# Substitutions in a minibinder against acylphosphatase

Our target was acylphosphatase from an Elusimicrobiota bacterium: MGETLICVRIIVKGRVQGIGYRWFVQEIAQQENICGYVKNNIDGSVEIVAESYQKTNIDRFIQRIKTEHDYAIIKDIEVQPLPPKNYKNFKILF

We started from this 91-residue minibinder: MKKYLKKIIKRIKKLKLSKKTKKLLKKLIKLLAEKGVEEIKKDPEARDMFIGLLGLIMREVRKINPDFVLDEKDKKAKNVSFDEFLKKLFN

In silico complex, binder last:
Amino acid sequence: MGETLICVRIIVKGRVQGIGYRWFVQEIAQQENICGYVKNNIDGSVEIVAESYQKTNIDRFIQRIKTEHDYAIIKDIEVQPLPPKNYKNFKILF
Amino acid sequence: MKKYLKKIIKRIKKLKLSKKTKKLLKKLIKLLAEKGVEEIKKDPEARDMFIGLLGLIMREVRKINPDFVLDEKDKKAKNVSFDEFLKKLFN
Repeated sequence: MGETLICVRIIVKGRVQGIGYRWFVQEIAQQENICGYVKNNIDGSVEIVAESYQKTNIDRFIQRIKTEHDYAIIKDIEVQPLPPKNYKNFKILF
Repeated sequence: MKKYLKKIIKRIKKLKLSKKTKKLLKKLIKLLAEKGVEEIKKDPEARDMFIGLLGLIMREVRKINPDFVLDEKDKKAKNVSFDEFLKKLFN
């Protein structure tokens, strides 16, 4: 029985840029076996694409990026499903 | 300020760091070597990278030595000390 690849787009709003958040997100992604990317949007938000065969890994990733950065002030997180793209690693985009 | 950062890095190197943390430290050292402190202060992306790398390293360092502080004169305020250290460095 084949596993279904799950992909989501996550938009993190608040005080989340200029404090090293993208490197923190990449580290958590590596620990949770998440592929995709993270980038800073022009509007001040952080955009994350997170892909995994295991929904529990994505749920844990979201919880950790929401709660474990010492300096981020997260006001809102929006999560939307995406078609899978079969990412092979997790990159910081500039 | 470069001399101060070298002392901090030397103190961190004395700890028994995981392979992952050693890689992060190498990236931080490379960033410092390629740009220097003054250019990192001026470049928002380099500044963000520096803060990110150092922050991740300090999370691991504090697991090994919870009393480790970046400025030895400020032993009471670990997280506030890190934020205040960054403000002094970049402001």

Let's begin with the site. The target offered a helix carrying R22, W23, F24 and E27, with a loop at G18 to G20 and another at E68 to Y71. The binder met it mainly through helix 4, while helix 2 reached target E27 and Q30, and helix 5 rested against target Y71.

However plausible they seem, the structures and binding effects here were all computed, and none was measured. Each mutant was made from, and compared with, the best design so far, which I'll call the working design.

## D48E

Binder D48, in helix 4, lay against target G18 and W23, hydrogen-bonded to the backbone of I19 and G20, and formed a salt bridge with R22. With glutamate there, predicted affinity fell sharply. No reliable bound arrangement emerged. Since the charge was unchanged, the extra methylene probably pushed the carboxylate out of register with the loop.

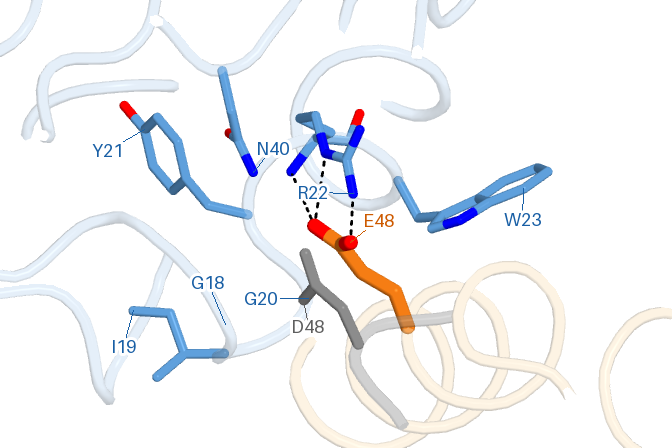
D48E near target G18 to W23, with the old side chain in gray, the new one in orange and target residues in blue. The close-ups each come from a single predicted structure, whose polar contacts are dashed; the text counts only contacts that most of the models share.

## M49F

Next door, binder M49 rested on target W23. Substituting phenylalanine brought a large fall in predicted affinity. The binder could not be placed with confidence, perhaps because a rigid ring could not fit where flexible methionine had.

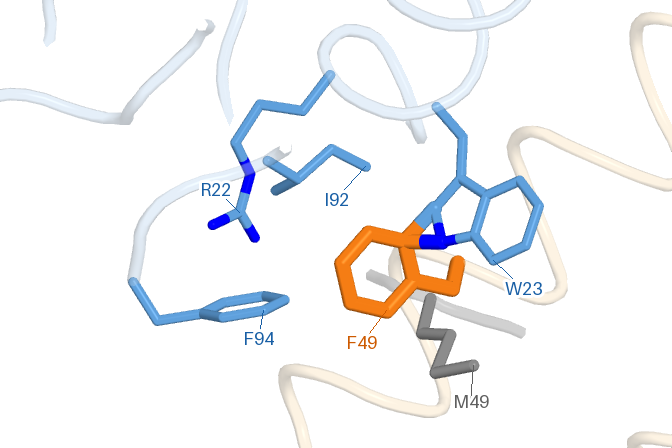
M49F with target R22, W23, I92 and F94.

## L24Q

Binder L24, in helix 2, had no lasting contact with the target. When it became glutamine, predicted affinity rose, and this mutant became the working design. Q24 only grazed target E27. An amide may suit that acidic neighbor better than a hydrocarbon does, though so light a contact is thin evidence.

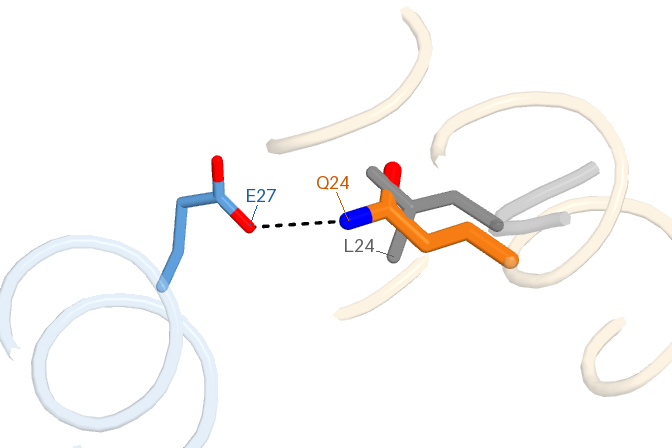
L24Q beside target E27.

## D48V

Back in helix 4, valine replaced D48, the aspartate that engaged the target's G18 to G20 loop, R22 and W23. Predicted affinity fell steeply, and the binding geometry became uncertain. Valine offers neither a charge nor side-chain hydrogen bonds. Taken with glutamate, this suggested a need for both the carboxylate and its short reach.

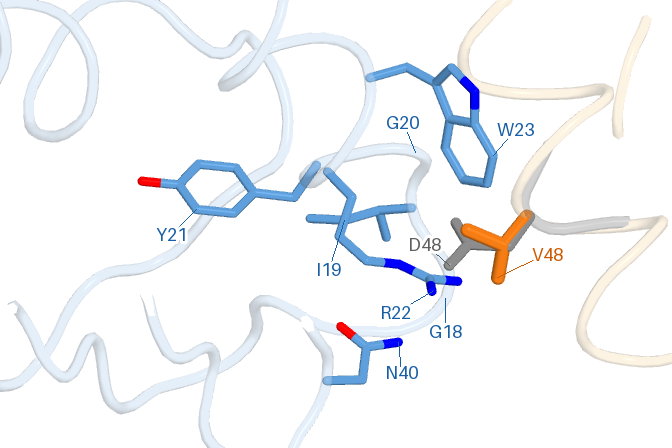
D48V laid onto the earlier design's pose, near target G18 to W23.

## L56N

Binder L56, in helix 4, leaned on target W23 and E27. Asparagine in its place raised predicted affinity and was carried forward. N56 still met E27 and added a hydrogen bond to the W23 backbone, a plausible source of the gain.

Other contacts shifted too. Binder D83 gained a backbone hydrogen bond to target Y71, while binder R59 lost both its salt bridge with target E68 and its closeness to the like-charged target R64.

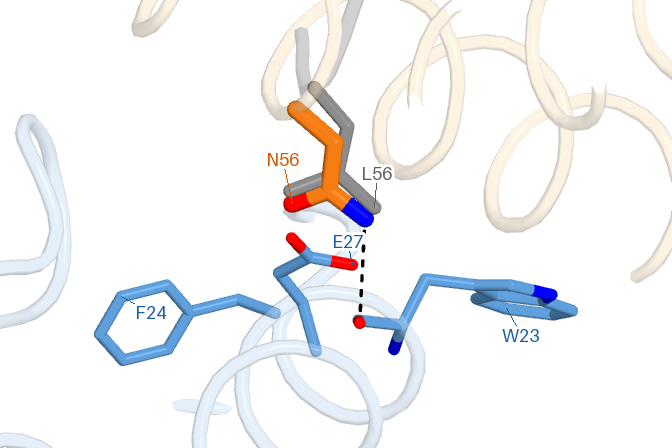
L56N with target W23, F24 and E27.

## N56D

That asparagine, bonded to the target's W23 backbone and lying against E27, was then changed to aspartate. The fall in predicted affinity was large, with no dependable model of the complex. Aspartate has nearly the same shape, so the likely trouble was losing a hydrogen-bond donor and putting negative charge beside E27.

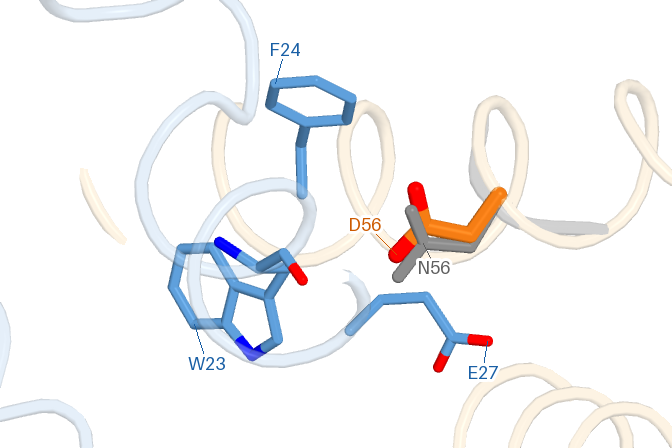
N56D laid onto the earlier design's pose, with target W23, F24 and E27.

## D83V

In helix 5, binder D83 touched target Y71 and made a backbone hydrogen bond to it. Valine left predicted affinity about level, so D83 stayed. V83 still lay against Y71 without the hydrogen bond, suggesting that the bond contributed little.

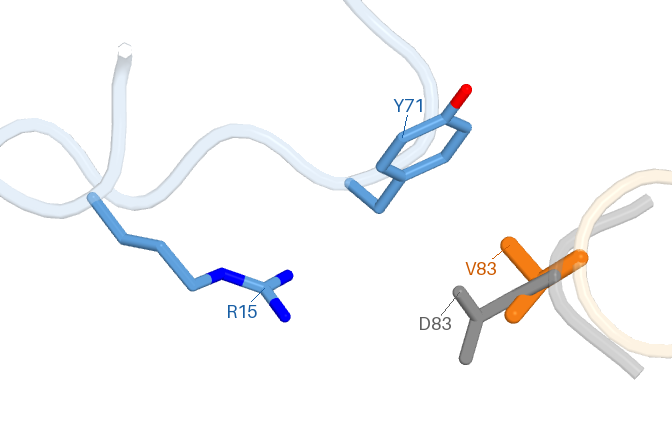
D83V with target R15 and Y71.

## N56K

Lysine was next at binder N56, the partner of target E27 and the W23 backbone. Predicted affinity fell a long way. K56 touched both residues and hydrogen-bonded to target Q26, but the bond to the W23 backbone was gone. So were binder L53's contact with W23 and binder D83's hydrogen bond to Y71. The longer side chain probably unsettled the fit, despite a charge complementary to E27.

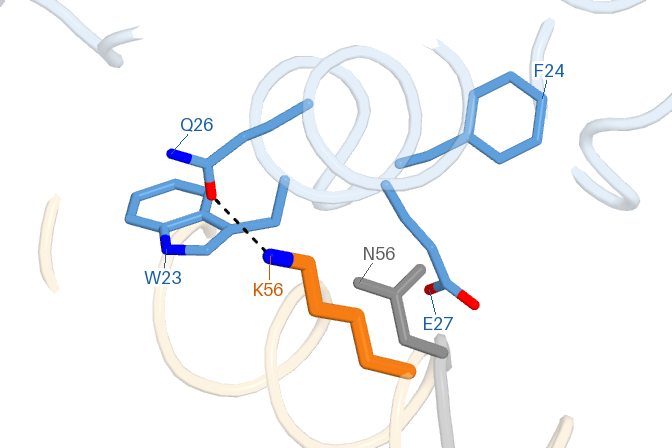
N56K among target W23, F24, Q26 and E27.

## F82Y

Binder F82, in helix 5, sat against target Y71. Changing it to tyrosine made no clear difference to predicted affinity, and F82 was retained. The ring still met Y71, and the added hydroxyl apparently found nothing useful to do.

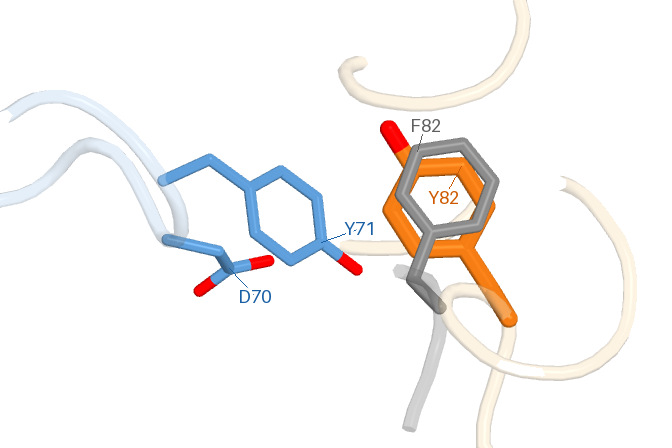
F82Y with target D70 and Y71.

## D74Q

Binder D74, a loop residue with no persistent target contact, became glutamine. Predicted affinity held steady, and the working design stood. Q74 found no partner either, so this charge seemed unimportant to the interface.

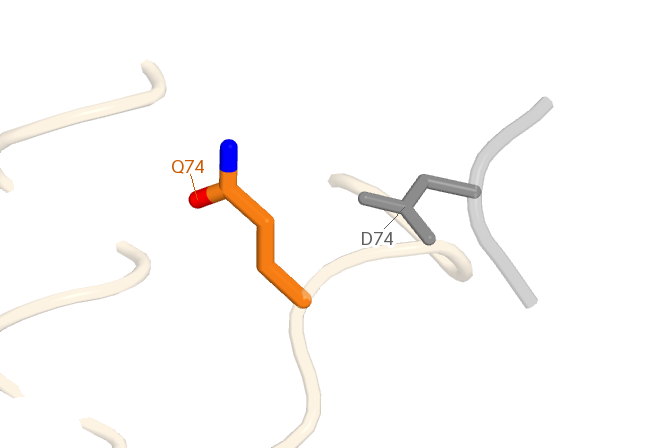
D74Q with the old binder laid onto the new pose and no target residue near enough to draw.

## E45V

Binder E45, in helix 4, formed a salt bridge with target R22. On substitution with valine, predicted affinity fell. V45 made no stable contact with the target, which pointed to the lost charge pair as the cost.

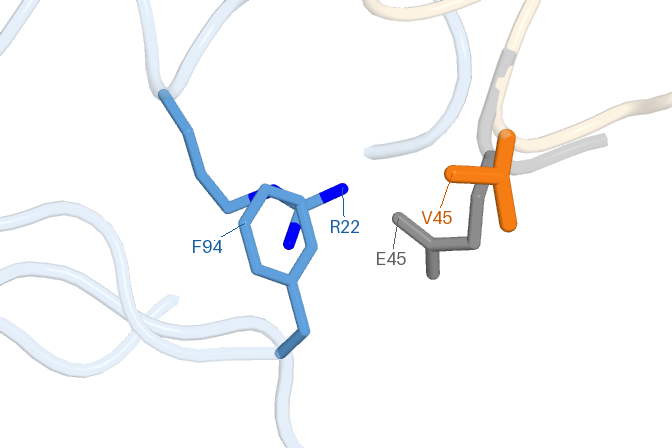
E45V with target R22 and F94.

## R59K

By now, binder R59 in helix 4 lay against target F24 and paired with D70. Lysine at this position lowered predicted affinity. K59 merely brushed F24 and E68, and binder R62 lost its own salt bridge with D70 as well. Positive charge alone was apparently not enough; arginine's reach and broad, flat guanidinium group probably mattered.

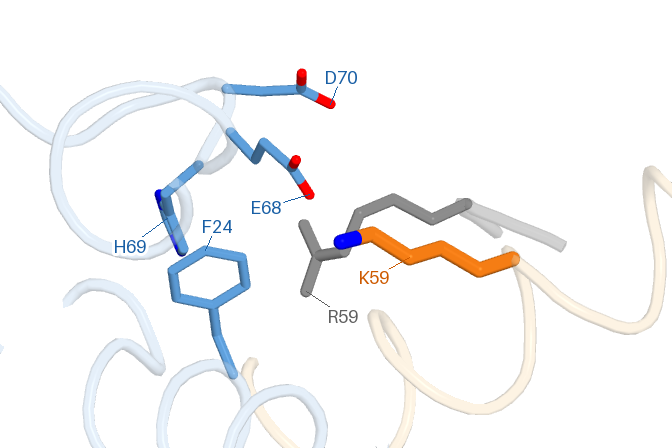
R59K with target F24, E68, H69 and D70.

## K20R

Binder K20, in helix 2, made only glancing contact with target E27, Q30 and Q31 in the working design. Predicted affinity rose with arginine, and the substitution was kept. R20 settled against E27 and Q30 and formed a salt bridge with E27. Its larger charged group likely spanned the gap more easily.

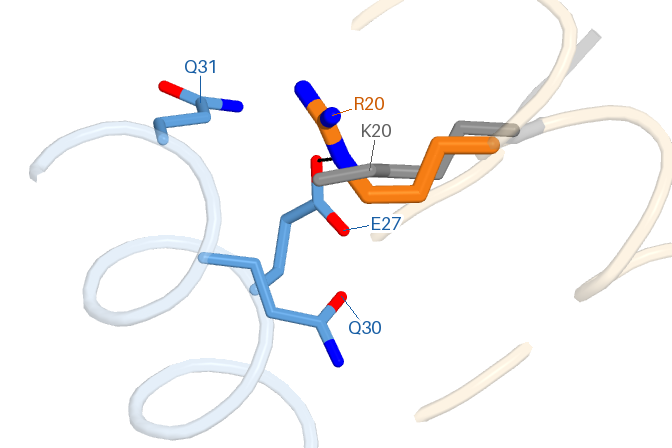
K20R with target E27, Q30 and Q31.

## Y4F

Over in helix 1, binder Y4 had no regular partner on the target. Phenylalanine gave much the same predicted affinity and was not adopted. F4 also stayed clear of the target, so the hydroxyl presumably had no role at the interface.

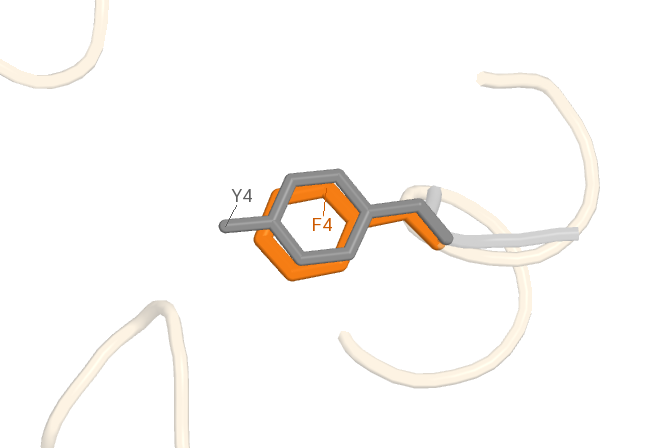
Y4F, with no target residue close enough to draw.

## R47K

Binder R47 belonged to helix 4 but had no sustained target contact. With lysine, predicted affinity was essentially unchanged, so R47 remained. K47 likewise engaged nothing. Binder K63 came near the like-charged target R64, at no evident cost.

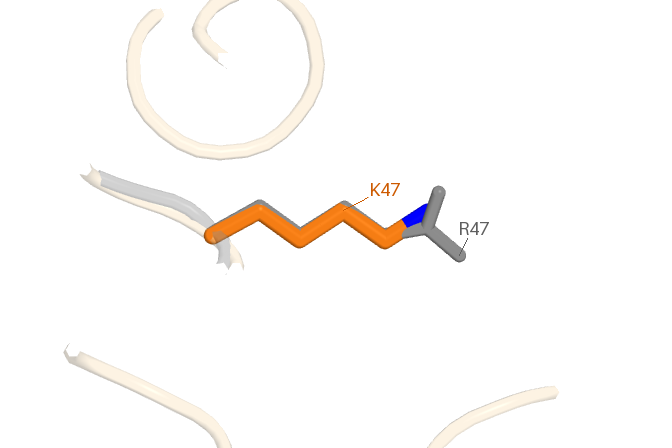
R47K, with no target residue within drawing distance.

## L53F

Binder L53, in helix 4, pressed against target W23. The phenylalanine mutant roughly matched the working design in predicted affinity, and leucine stayed. F53 also met W23, while binder R20 lost its contact with target Q30. There seemed to be room for a ring here, but no net benefit.

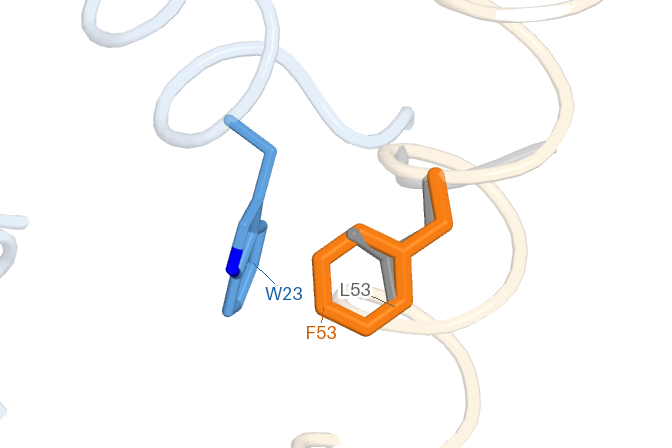
L53F beside target W23.

## L53G

The same leucine against target W23 was then replaced by glycine. Predicted affinity fell. G53 scarcely reached the tryptophan. Since leucine and phenylalanine both served, the likely loss was hydrophobic bulk, although glycine may also have loosened the helix.

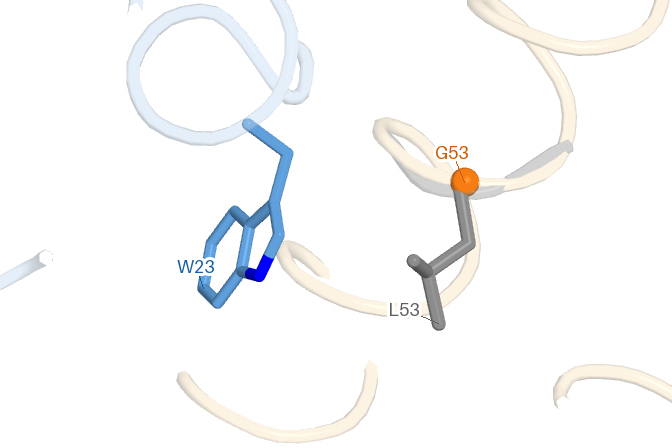
L53G beside target W23.

## M49L

Binder M49, another neighbor of target W23, became leucine. The result was a fall in predicted affinity. L49 still touched W23, but binder L53 no longer did. Recall that phenylalanine also fared poorly here: methionine's slender, unbranched chain may be what let both positions share the tryptophan.

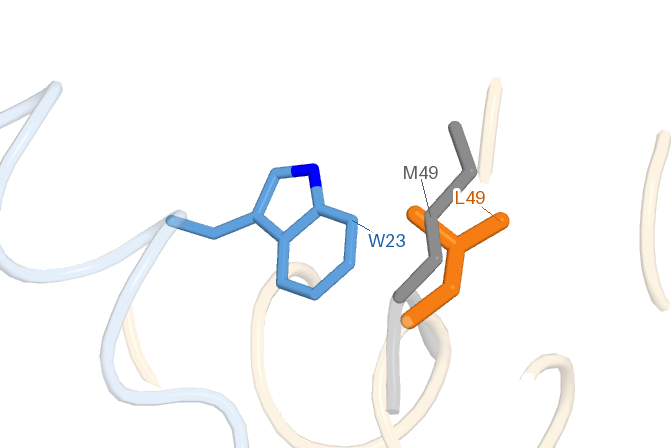
M49L beside target W23.

## D83V in the presence of R20

Valine again replaced binder D83, which still had its contact and backbone hydrogen bond with target Y71, now in a design carrying R20. Predicted affinity hardly moved, and D83 was retained. V83 lay against target D70 and Y71 without the hydrogen bond, again suggesting a tolerant position.

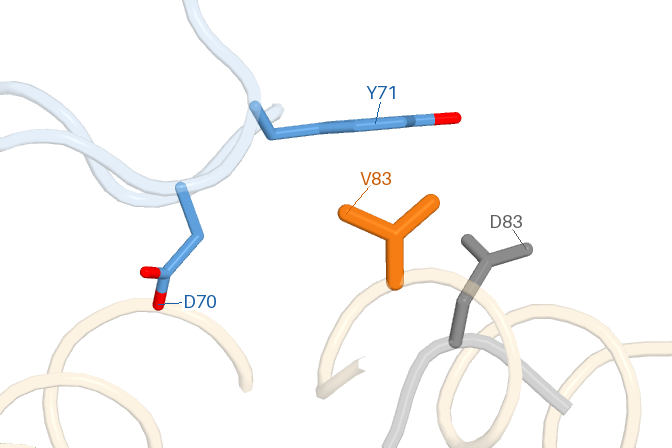
D83V with target D70 and Y71.

## The final design: K20R, L24Q and L56N

The best design combined K20R, L24Q and L56N, and its predicted affinity had risen far above that of the start. Its interface was modelled with confidence, and binder Q24 now hydrogen-bonded to target E27.

Here is its sequence: MKKYLKKIIKRIKKLKLSKRTKKQLKKLIKLLAEKGVEEIKKDPEARDMFIGLLGNIMREVRKINPDFVLDEKDKKAKNVSFDEFLKKLFN

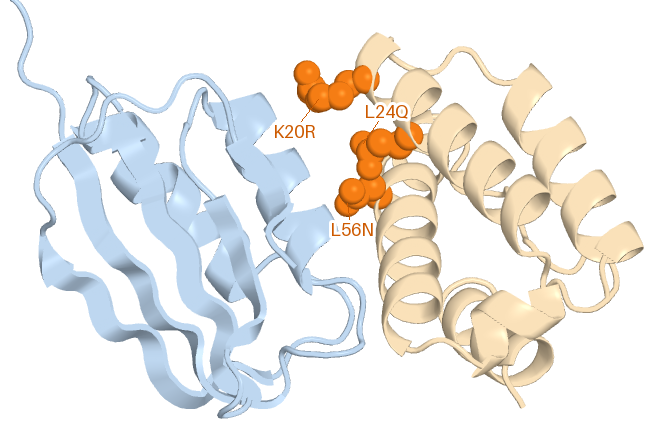
The whole final complex, with the target in pale blue, the binder in pale orange and side chains that differ from the start as orange spheres.

So what did this target want from a binder? The predictions favored an interface carried by helix 4. Binder position 48 called for aspartate, meeting the target's I19 and G20 backbone and R22, with glutamate at 45 as a second partner for R22. Around target W23, they favored flexible methionine at binder position 49 and a sizeable hydrophobic side chain at 53. Arginine was preferred at 59, where it met target F24 and shared D70 with binder R62.

All three retained substitutions lay around target E27. There the predictions favored arginine at binder position 20, glutamine at 24 and a short, neutral amide at 56 that could bond to the W23 backbone. Binder positions 82 and 83 covered target Y71 and tolerated the alternatives tried, while changes at 4, 47 and 74 offered nothing.

The largest falls in predicted affinity came from lengthening or removing the acid at 48, putting a ring at 49, or placing either aspartate or lysine at 56. The predictions also argued against valine at 45, leucine at 49, glycine at 53 and lysine at 59. At the core of this site, they favored a side chain with the right length and shape as well as the right chemistry.